Designing a nanobody against a FeoA-like protein

The target is a ferrous iron transporter FeoA-like domain-containing protein from Hyphomicrobiaceae, possibly just one domain of it.

Target sequence: MSAGGLPLAMAGTDERVKVVAVSGDQNDQRRLFDLGIVVGKELTVTQRQTDGRMVVALGDLRLALGVGVTRKILVVPVSDVETR

Starting nanobody: QVQLQESGGGLVQAGGSLRLSCTYSGQISGVKGFGWFRQAPGKERETVATIRLATGSTQYADAVKGRFTISRDNAKDTVYLEMNSLKPEDTAVYYCASAIILGGITAYGNWGQGTQVTVSS

Computed backbone of the complex, before any changes:
Amino acid sequence: MSAGGLPLAMAGTDERVKVVAVSGDQNDQRRLFDLGIVVGKELTVTQRQTDGRMVVALGDLRLALGVGVTRKILVVPVSDVETR
Amino acid sequence: QVQLQESGGGLVQAGGSLRLSCTYSGQISGVKGFGWFRQAPGKERETVATIRLATGSTQYADAVKGRFTISRDNAKDTVYLEMNSLKPEDTAVYYCASAIILGGITAYGNWGQGTQVTVSS
Repeated sequence: MSAGGLPLAMAGTDERVKVVAVSGDQNDQRRLFDLGIVVGKELTVTQRQTDGRMVVALGDLRLALGVGVTRKILVVPVSDVETR
Repeated sequence: QVQLQESGGGLVQAGGSLRLSCTYSGQISGVKGFGWFRQAPGKERETVATIRLATGSTQYADAVKGRFTISRDNAKDTVYLEMNSLKPEDTAVYYCASAIILGGITAYGNWGQGTQVTVSS
């Protein structure tokens, strides 16, 4: 088992990741829940900006995430089997 | 719910240009921006360019910076993607999307039907 996730902010472009934790207060967690960003959800990073903003794919949604948000979502890579 | 209709796709030789149009209609209240996305066969739909309505602020994928320009004509209810110096890797179905903002996050989940762009070498 992973020792813990890394912030989504550290994920690379085209990287598939799985949410393992959402940090932050109740308001942050409610907002992310309303968008479907919950533990176990897979995201794909489709774009990164130089200022730390990101765009991720969540099913049919594309979410533009600010720096504050990308630090609160902890993820692990989802890579080995599906890439084959 | 806002309705989106793309047009302007086609077949073009590498180095050529196209302008895509996305006409929007219906309930625009709550819409905070638009974007152009593209999807090649077997790949995820990816961001090409976005524009915020309130500020006009634009963002571009690295692969298209300097070659593509997103703009909006509010009088015509249309968002454009000007595509120059086209390459075979730009071949894809291009989709227009509208965005809402929830909790400071911009979400693109309302899509048009797409327009095919094919760039031959």

The site spans target strands carrying Q47, R53 and L61 to L65, helices carrying L35 and V69, and adjoining loops. The nanobody meets it mainly through its CDR3 loop and framework. Numbering is sequential along each chain, not by an antibody scheme.

All structures are computed, and every ranking is a prediction drawn from a modelled interface, not a measurement. Each round makes substitutions in the binder and compares the result with the reference, the best design so far.

1. Problem: Q59 in CDR2 hydrogen-bonds to target Q49, and L102 in CDR3 rests on target L35. What do Q59L and L102F do? Solution: The variant ranks higher and becomes the reference. L59 packs on target Q49, F102 reaches target R31 as well as L35, and G104 gains a backbone hydrogen bond with target G66. Added nonpolar contact probably helps, though neither substitution can take sole credit.

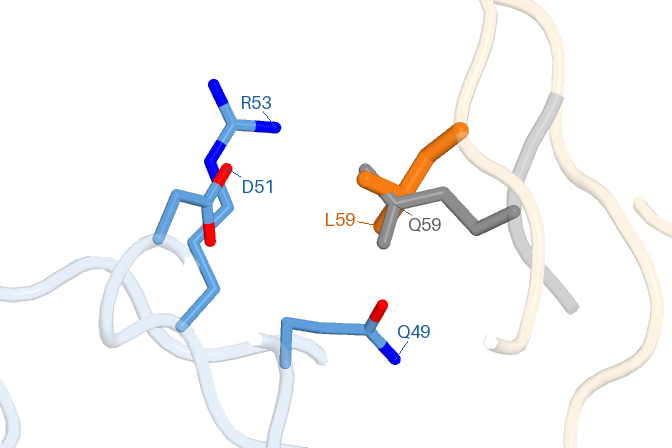
Q59L beside target Q49, D51 and R53, with the old side chain gray, the new orange and target residues blue. In every panel, a dashed line is a polar contact in that particular model; the text counts only contacts that most of the models share.

2. Problem: F102 lies against target R31 and L35, while G109 grazes target L61. How do F102I and G109E fare? Solution: They rank far lower, with no reliable pose. Losing the ring or adding an acid beside leucine could be responsible.

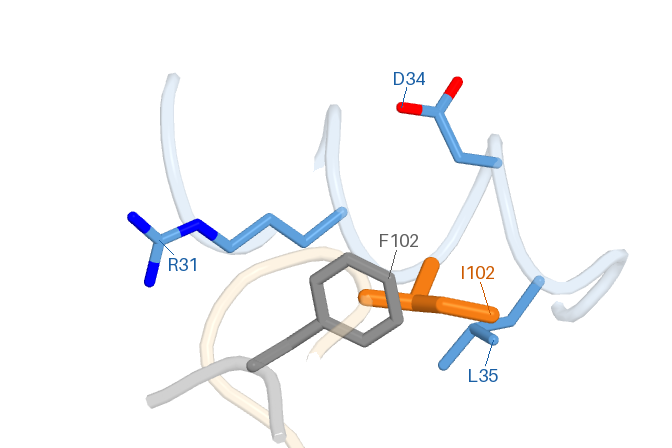
F102I overlaid on the reference pose, near target R31, D34 and L35.

3. Problem: T106 pairs its backbone with target A64. What follows from T106I plus F102P, which replaces the ring on target R31 and L35? Solution: The ranking falls far lower, and the binder's placement is uncertain. Proline may distort CDR3, but this pair cannot establish that.

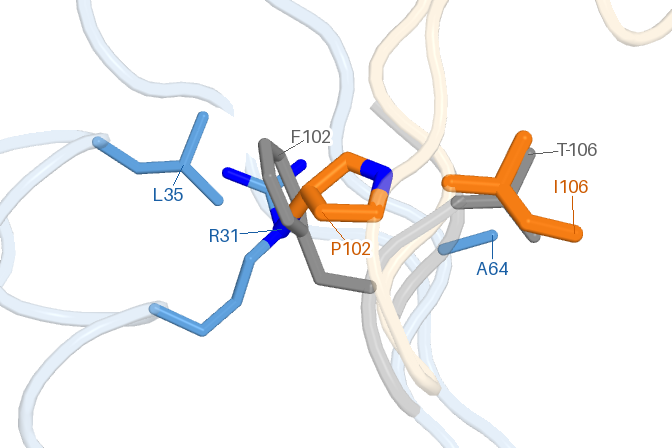
T106I and F102P with target R31, L35 and A64.

4. Problem: L59 contacts target Q49, and Y108 packs and backbone-bonds with target R62. What about L59F and Y108Q? Solution: This design ranks far lower and lacks a dependable pose. Aromatic rings sit well against arginine, so losing the tyrosine is one plausible cause.

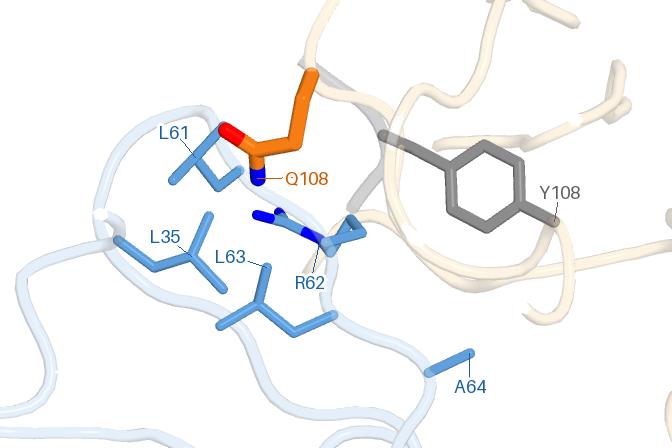
Y108Q overlaid on the reference pose, near target L61, R62 and L63.

5. Problem: T106 bonds to target A64, and A107 brushes target L35, R62 and L63. Where do T106V and A107W rank? Solution: Far lower, without a convincing pose. Tryptophan may be too bulky for the alanine's space.

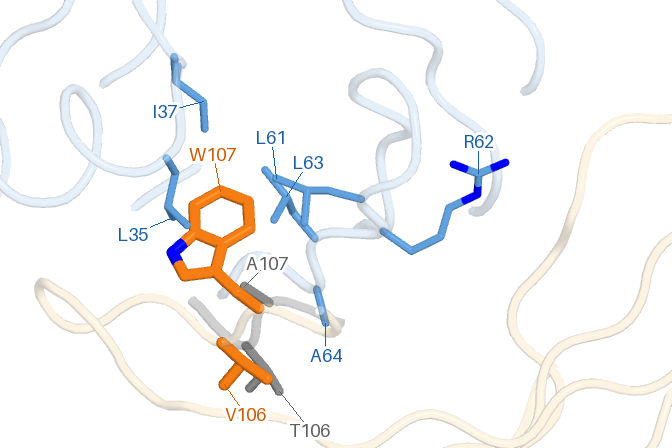
A107W and T106V overlaid on the reference pose, near target L35, L63 and A64.

6. Problem: F102R and G109L alter the residues beside target R31 and L35 and target L61, respectively. What happens? Solution: The pair ranks far lower, and no clear pose emerges. R102 might be repelled by target R31, though the leucine could also contribute.

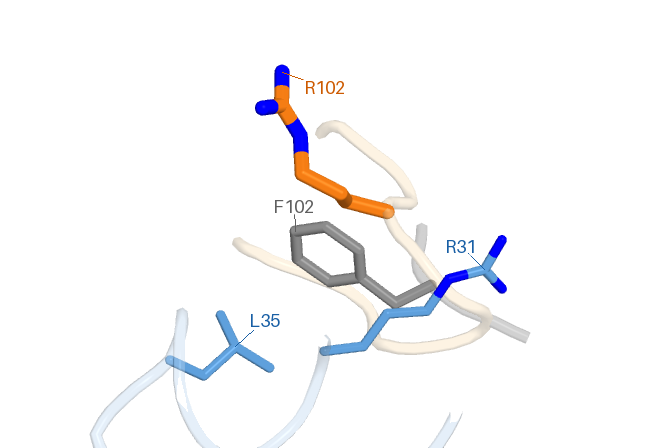
F102R overlaid on the reference pose, near target R31 and L35.

7. Problem: G103 skims target R31 and V69, and Y108 lies along target R62. How do G103D and Y108D compare? Solution: They rank far lower, leaving the pose unsettled. Nearby arginines may not compensate for losing a flexible glycine and a ring.

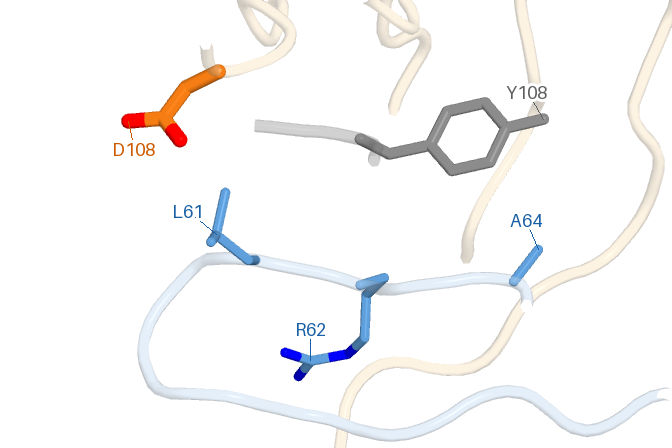
Y108D overlaid on the reference pose, near target L61, R62 and A64.

8. Problem: G104 shares a backbone hydrogen bond with target G66. What does G104E do alone? Solution: It ranks higher and is carried forward. E104 keeps that bond, packs on target G66 and hydrogen-bonds to the backbone of target G68. A polar side chain seems to suit the exposed backbone at this helix's start.

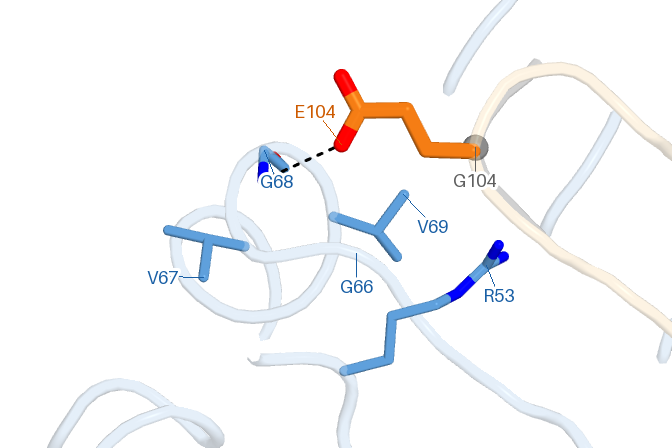
G104E with target R53, G66 and G68.

9. Problem: I28 in CDR1 has no lasting target contact, T106 bonds to target A64, and G109 grazes target L61. What do I28T, T106I and G109R bring? Solution: The trio ranks higher and forms the new reference. I106 keeps the backbone bond and packs on target R53, R109 leans on target L61, and L59 meets target D51, while T28 stays uninvolved. The added packing probably helps, but credit is shared. T106I's presence here points suspicion in round 3 toward the proline.

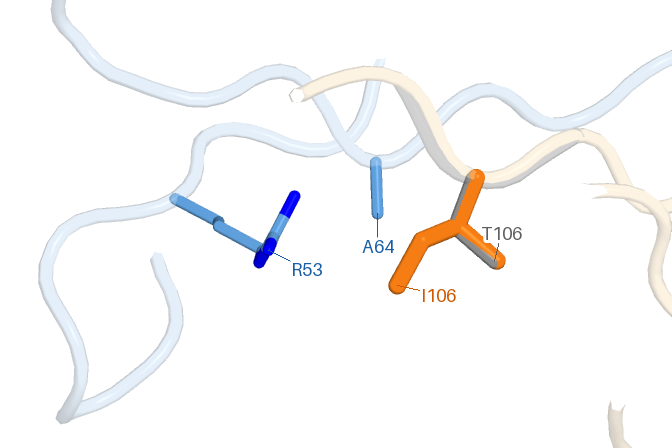
T106I with target R53 and A64.

10. Problem: E104 bonds with target R53, G66 and G68, A107 brushes target L35 and L61 to L63, and R109 rests on target L61. What of E104K, A107R and R109K? Solution: The result ranks far lower, with no trustworthy pose. Extra positive charge may sit badly among the target's arginines.

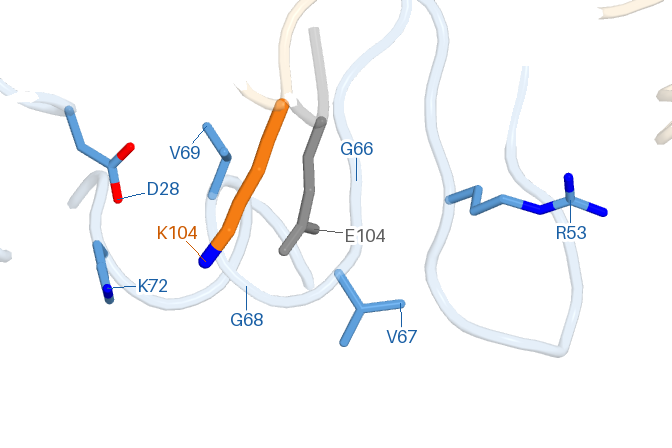
E104K with target R53, G66, G68 and K72.

11. Problem: R52 in CDR2 sits near the like-charged target R53, L59 packs on target D51, and E104 bonds to target G66 and G68. How do R52D, L59Q and E104G fare? Solution: They rank far lower. D52 finds no stable partner, Q59 hydrogen-bonds to target T50, and G104 retains only a backbone bond to target R53. Framework contacts with target T46 and Q47 also disappear, and these losses likely outweigh any relief from repulsion.

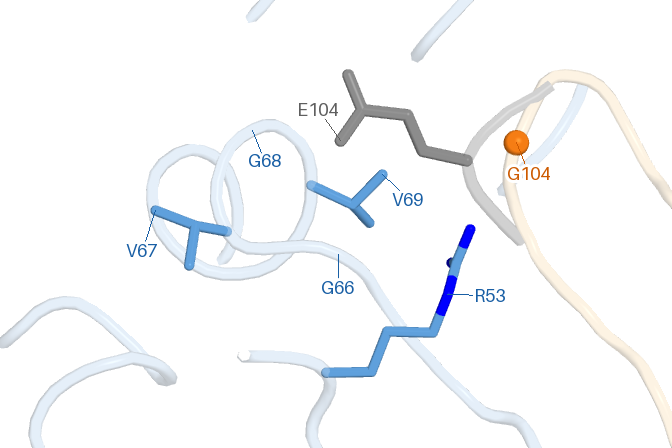
E104G with target R53, G66 and G68.

12. Problem: I105 nestles against target L35, L65 and V69, flanked by E104 at target G66 and I106 on target R53. What follows from E104G, I105L and I106L? Solution: A far lower ranking and no credible pose. Isoleucine's branching may matter, but the simultaneous loss of glutamate clouds that reading.

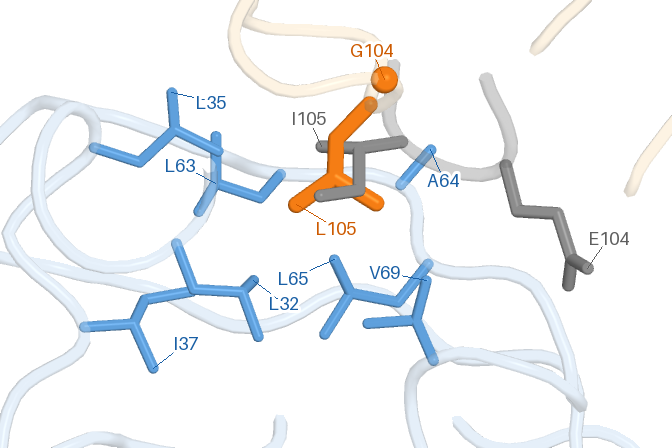
I105L and E104G with target L35, L65 and V69.

13. Problem: I105 covers the target's nonpolar patch, and A107 lightly touches its strand at L61 to L63. What about I105R and A107P? Solution: The variant ranks far lower, its placement unresolved. Burying a charge is costly and proline constrains the backbone, so either could be at fault.

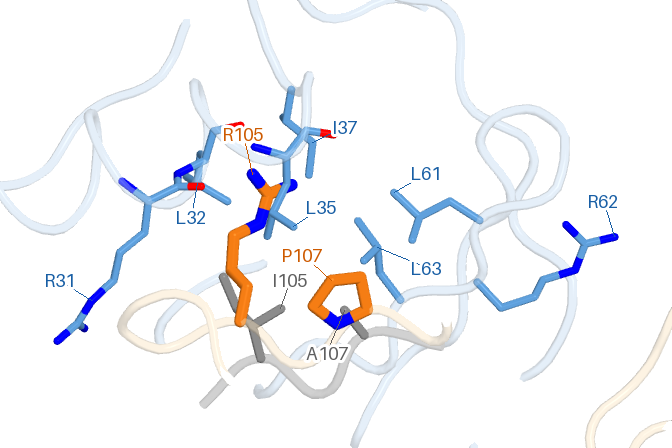
I105R and A107P overlaid on the reference pose, near target L32, L35 and L63.

14. Problem: R52 neighbors target R53, I106 packs on it, and L59 touches target D51. Where do R52F, L59N and I106M land? Solution: Far lower in the ranking. F52 makes no lasting contact, N59 hydrogen-bonds to target Q47, and M106 keeps its backbone bond but leaves target R53. Framework contacts with target T46 and Q47 vanish too, suggesting a less snug fit.

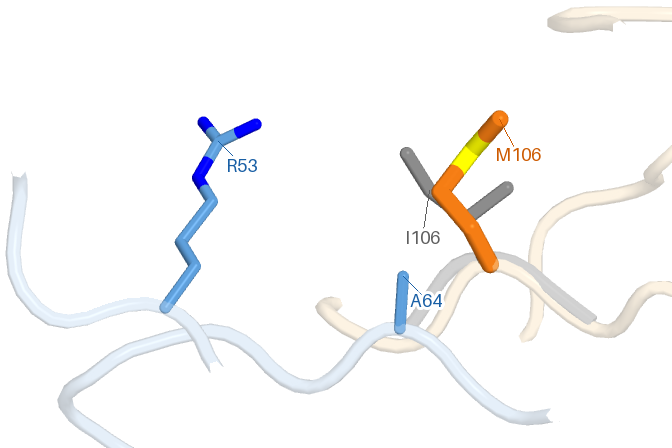
I106M with target R53 and A64.

15. Problem: L59 packs on target D51. What does L59N do by itself? Solution: It ranks lower. N59 packs on and hydrogen-bonds to target Q49 instead. Leucine's packing apparently outweighs that bond, and the milder drop suggests L59N explains only part of round 14.

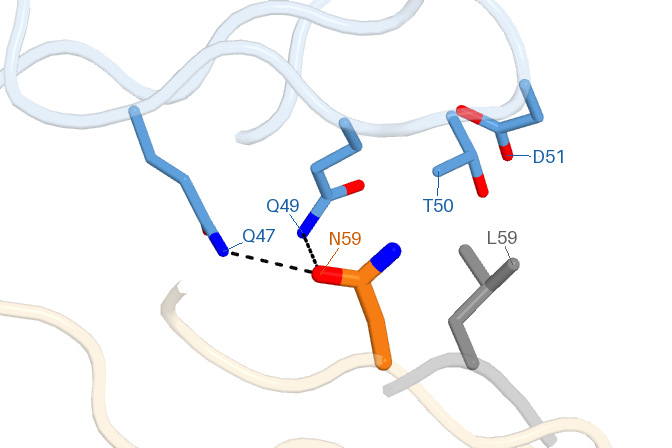
L59N with target Q47, Q49, T50 and D51.

16. Problem: I105 contacts target L35, L65 and V69. How does I105S compare? Solution: This single substitution ranks far lower. S105 still touches target L65 and hydrogen-bonds to the backbone of target G66, but loses target L35 and V69. Serine is probably too small and polar to cover the patch.

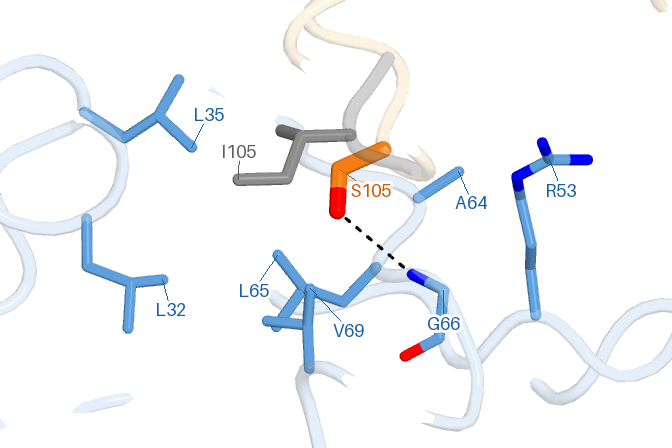
I105S with target L35, L65, G66 and V69.

17. Problem: E104 hydrogen-bonds with target R53, G66 and G68. What is the effect of E104N? Solution: It ranks about level, so the reference keeps glutamate. N104 bonds with target R53 and G66 and packs on the latter, giving up target G68. Negative charge therefore seems dispensable here.

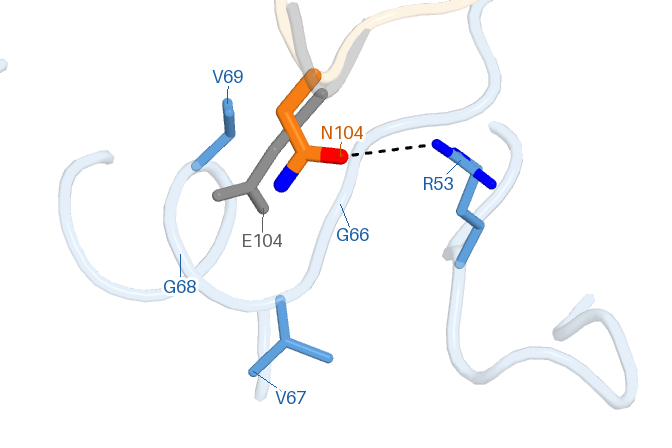
E104N with target R53, G66 and G68.

18. Problem: E104 sits at target G66, A107 near target L63 and Y108 on target R62. What do E104Q, A107Q and Y108E produce? Solution: The design ranks far lower and has no secure pose. Since an amide is tolerated at 104, the other substitutions are likelier causes.

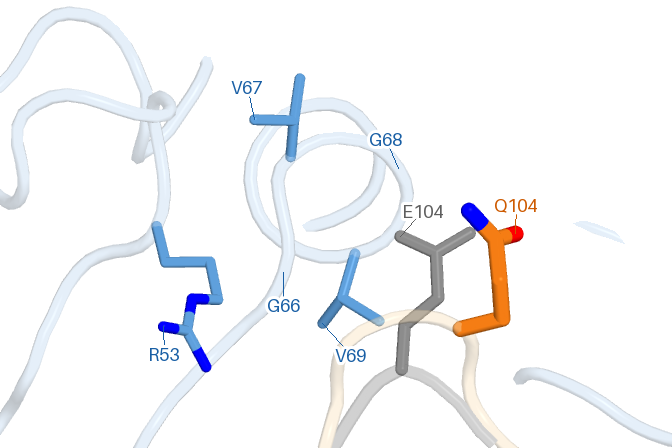
E104Q with target R53, G66 and G68.

19. Problem: R52 lies near target R53, and F102 packs on target L35. How do R52Y and F102Y fare? Solution: The ranking is essentially unchanged, and the reference stays. Y52 has no persistent contact, while Y102 packs on target R31 and L35. Either ring seems acceptable at 102, and removing the like charge brings no evident gain.

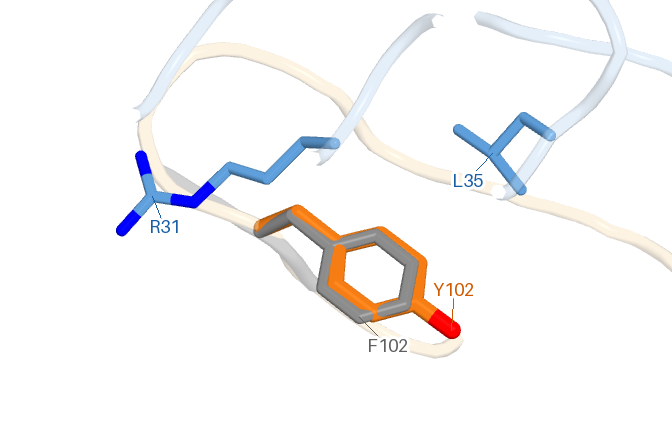
F102Y with target R31 and L35.

The best design comes from round 9 and carries I28T, Q59L, L102F, G104E, T106I and G109R. It ranks far higher than the start, with a confidently predicted interface.

Final sequence: QVQLQESGGGLVQAGGSLRLSCTYSGQTSGVKGFGWFRQAPGKERETVATIRLATGSTLYADAVKGRFTISRDNAKDTVYLEMNSLKPEDTAVYYCASAIIFGEIIAYRNWGQGTQVTVSS

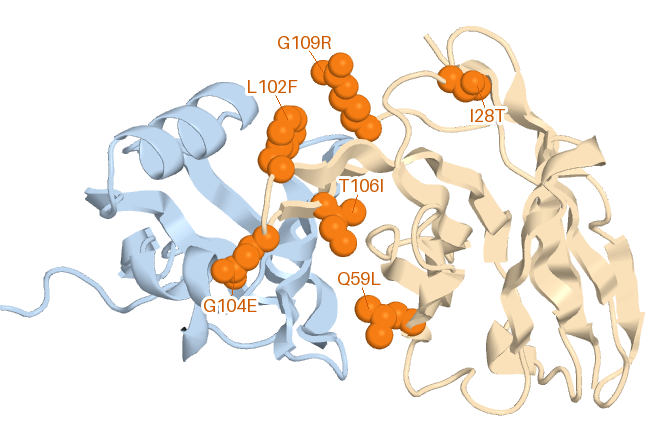
The final complex, with the target pale blue, the binder pale orange and side chains that differ from the start as orange spheres.

The predictions favor a CDR3 that pairs its backbone with target R62, A64 and G66 while covering the nonpolar patch at target L35, L65 and V69. That patch calls for isoleucine at binder position 105. The models also favor an aromatic ring at 102, glutamate or asparagine at 104, and leucine at 59. I106 and R109 add packing on target R53 and L61, although neither is tested alone. Y108 and framework residues F37, E44, R45 and W111 surround target R62, with E44 supplying a salt bridge.

The clearest things to avoid, by these predictions, are serine at 105 and asparagine at 59, which trade packing for a hydrogen bond. Replacing A107 or Y108, or putting a nonaromatic residue in place of F102, also accompanies far lower rankings, though always alongside other substitutions.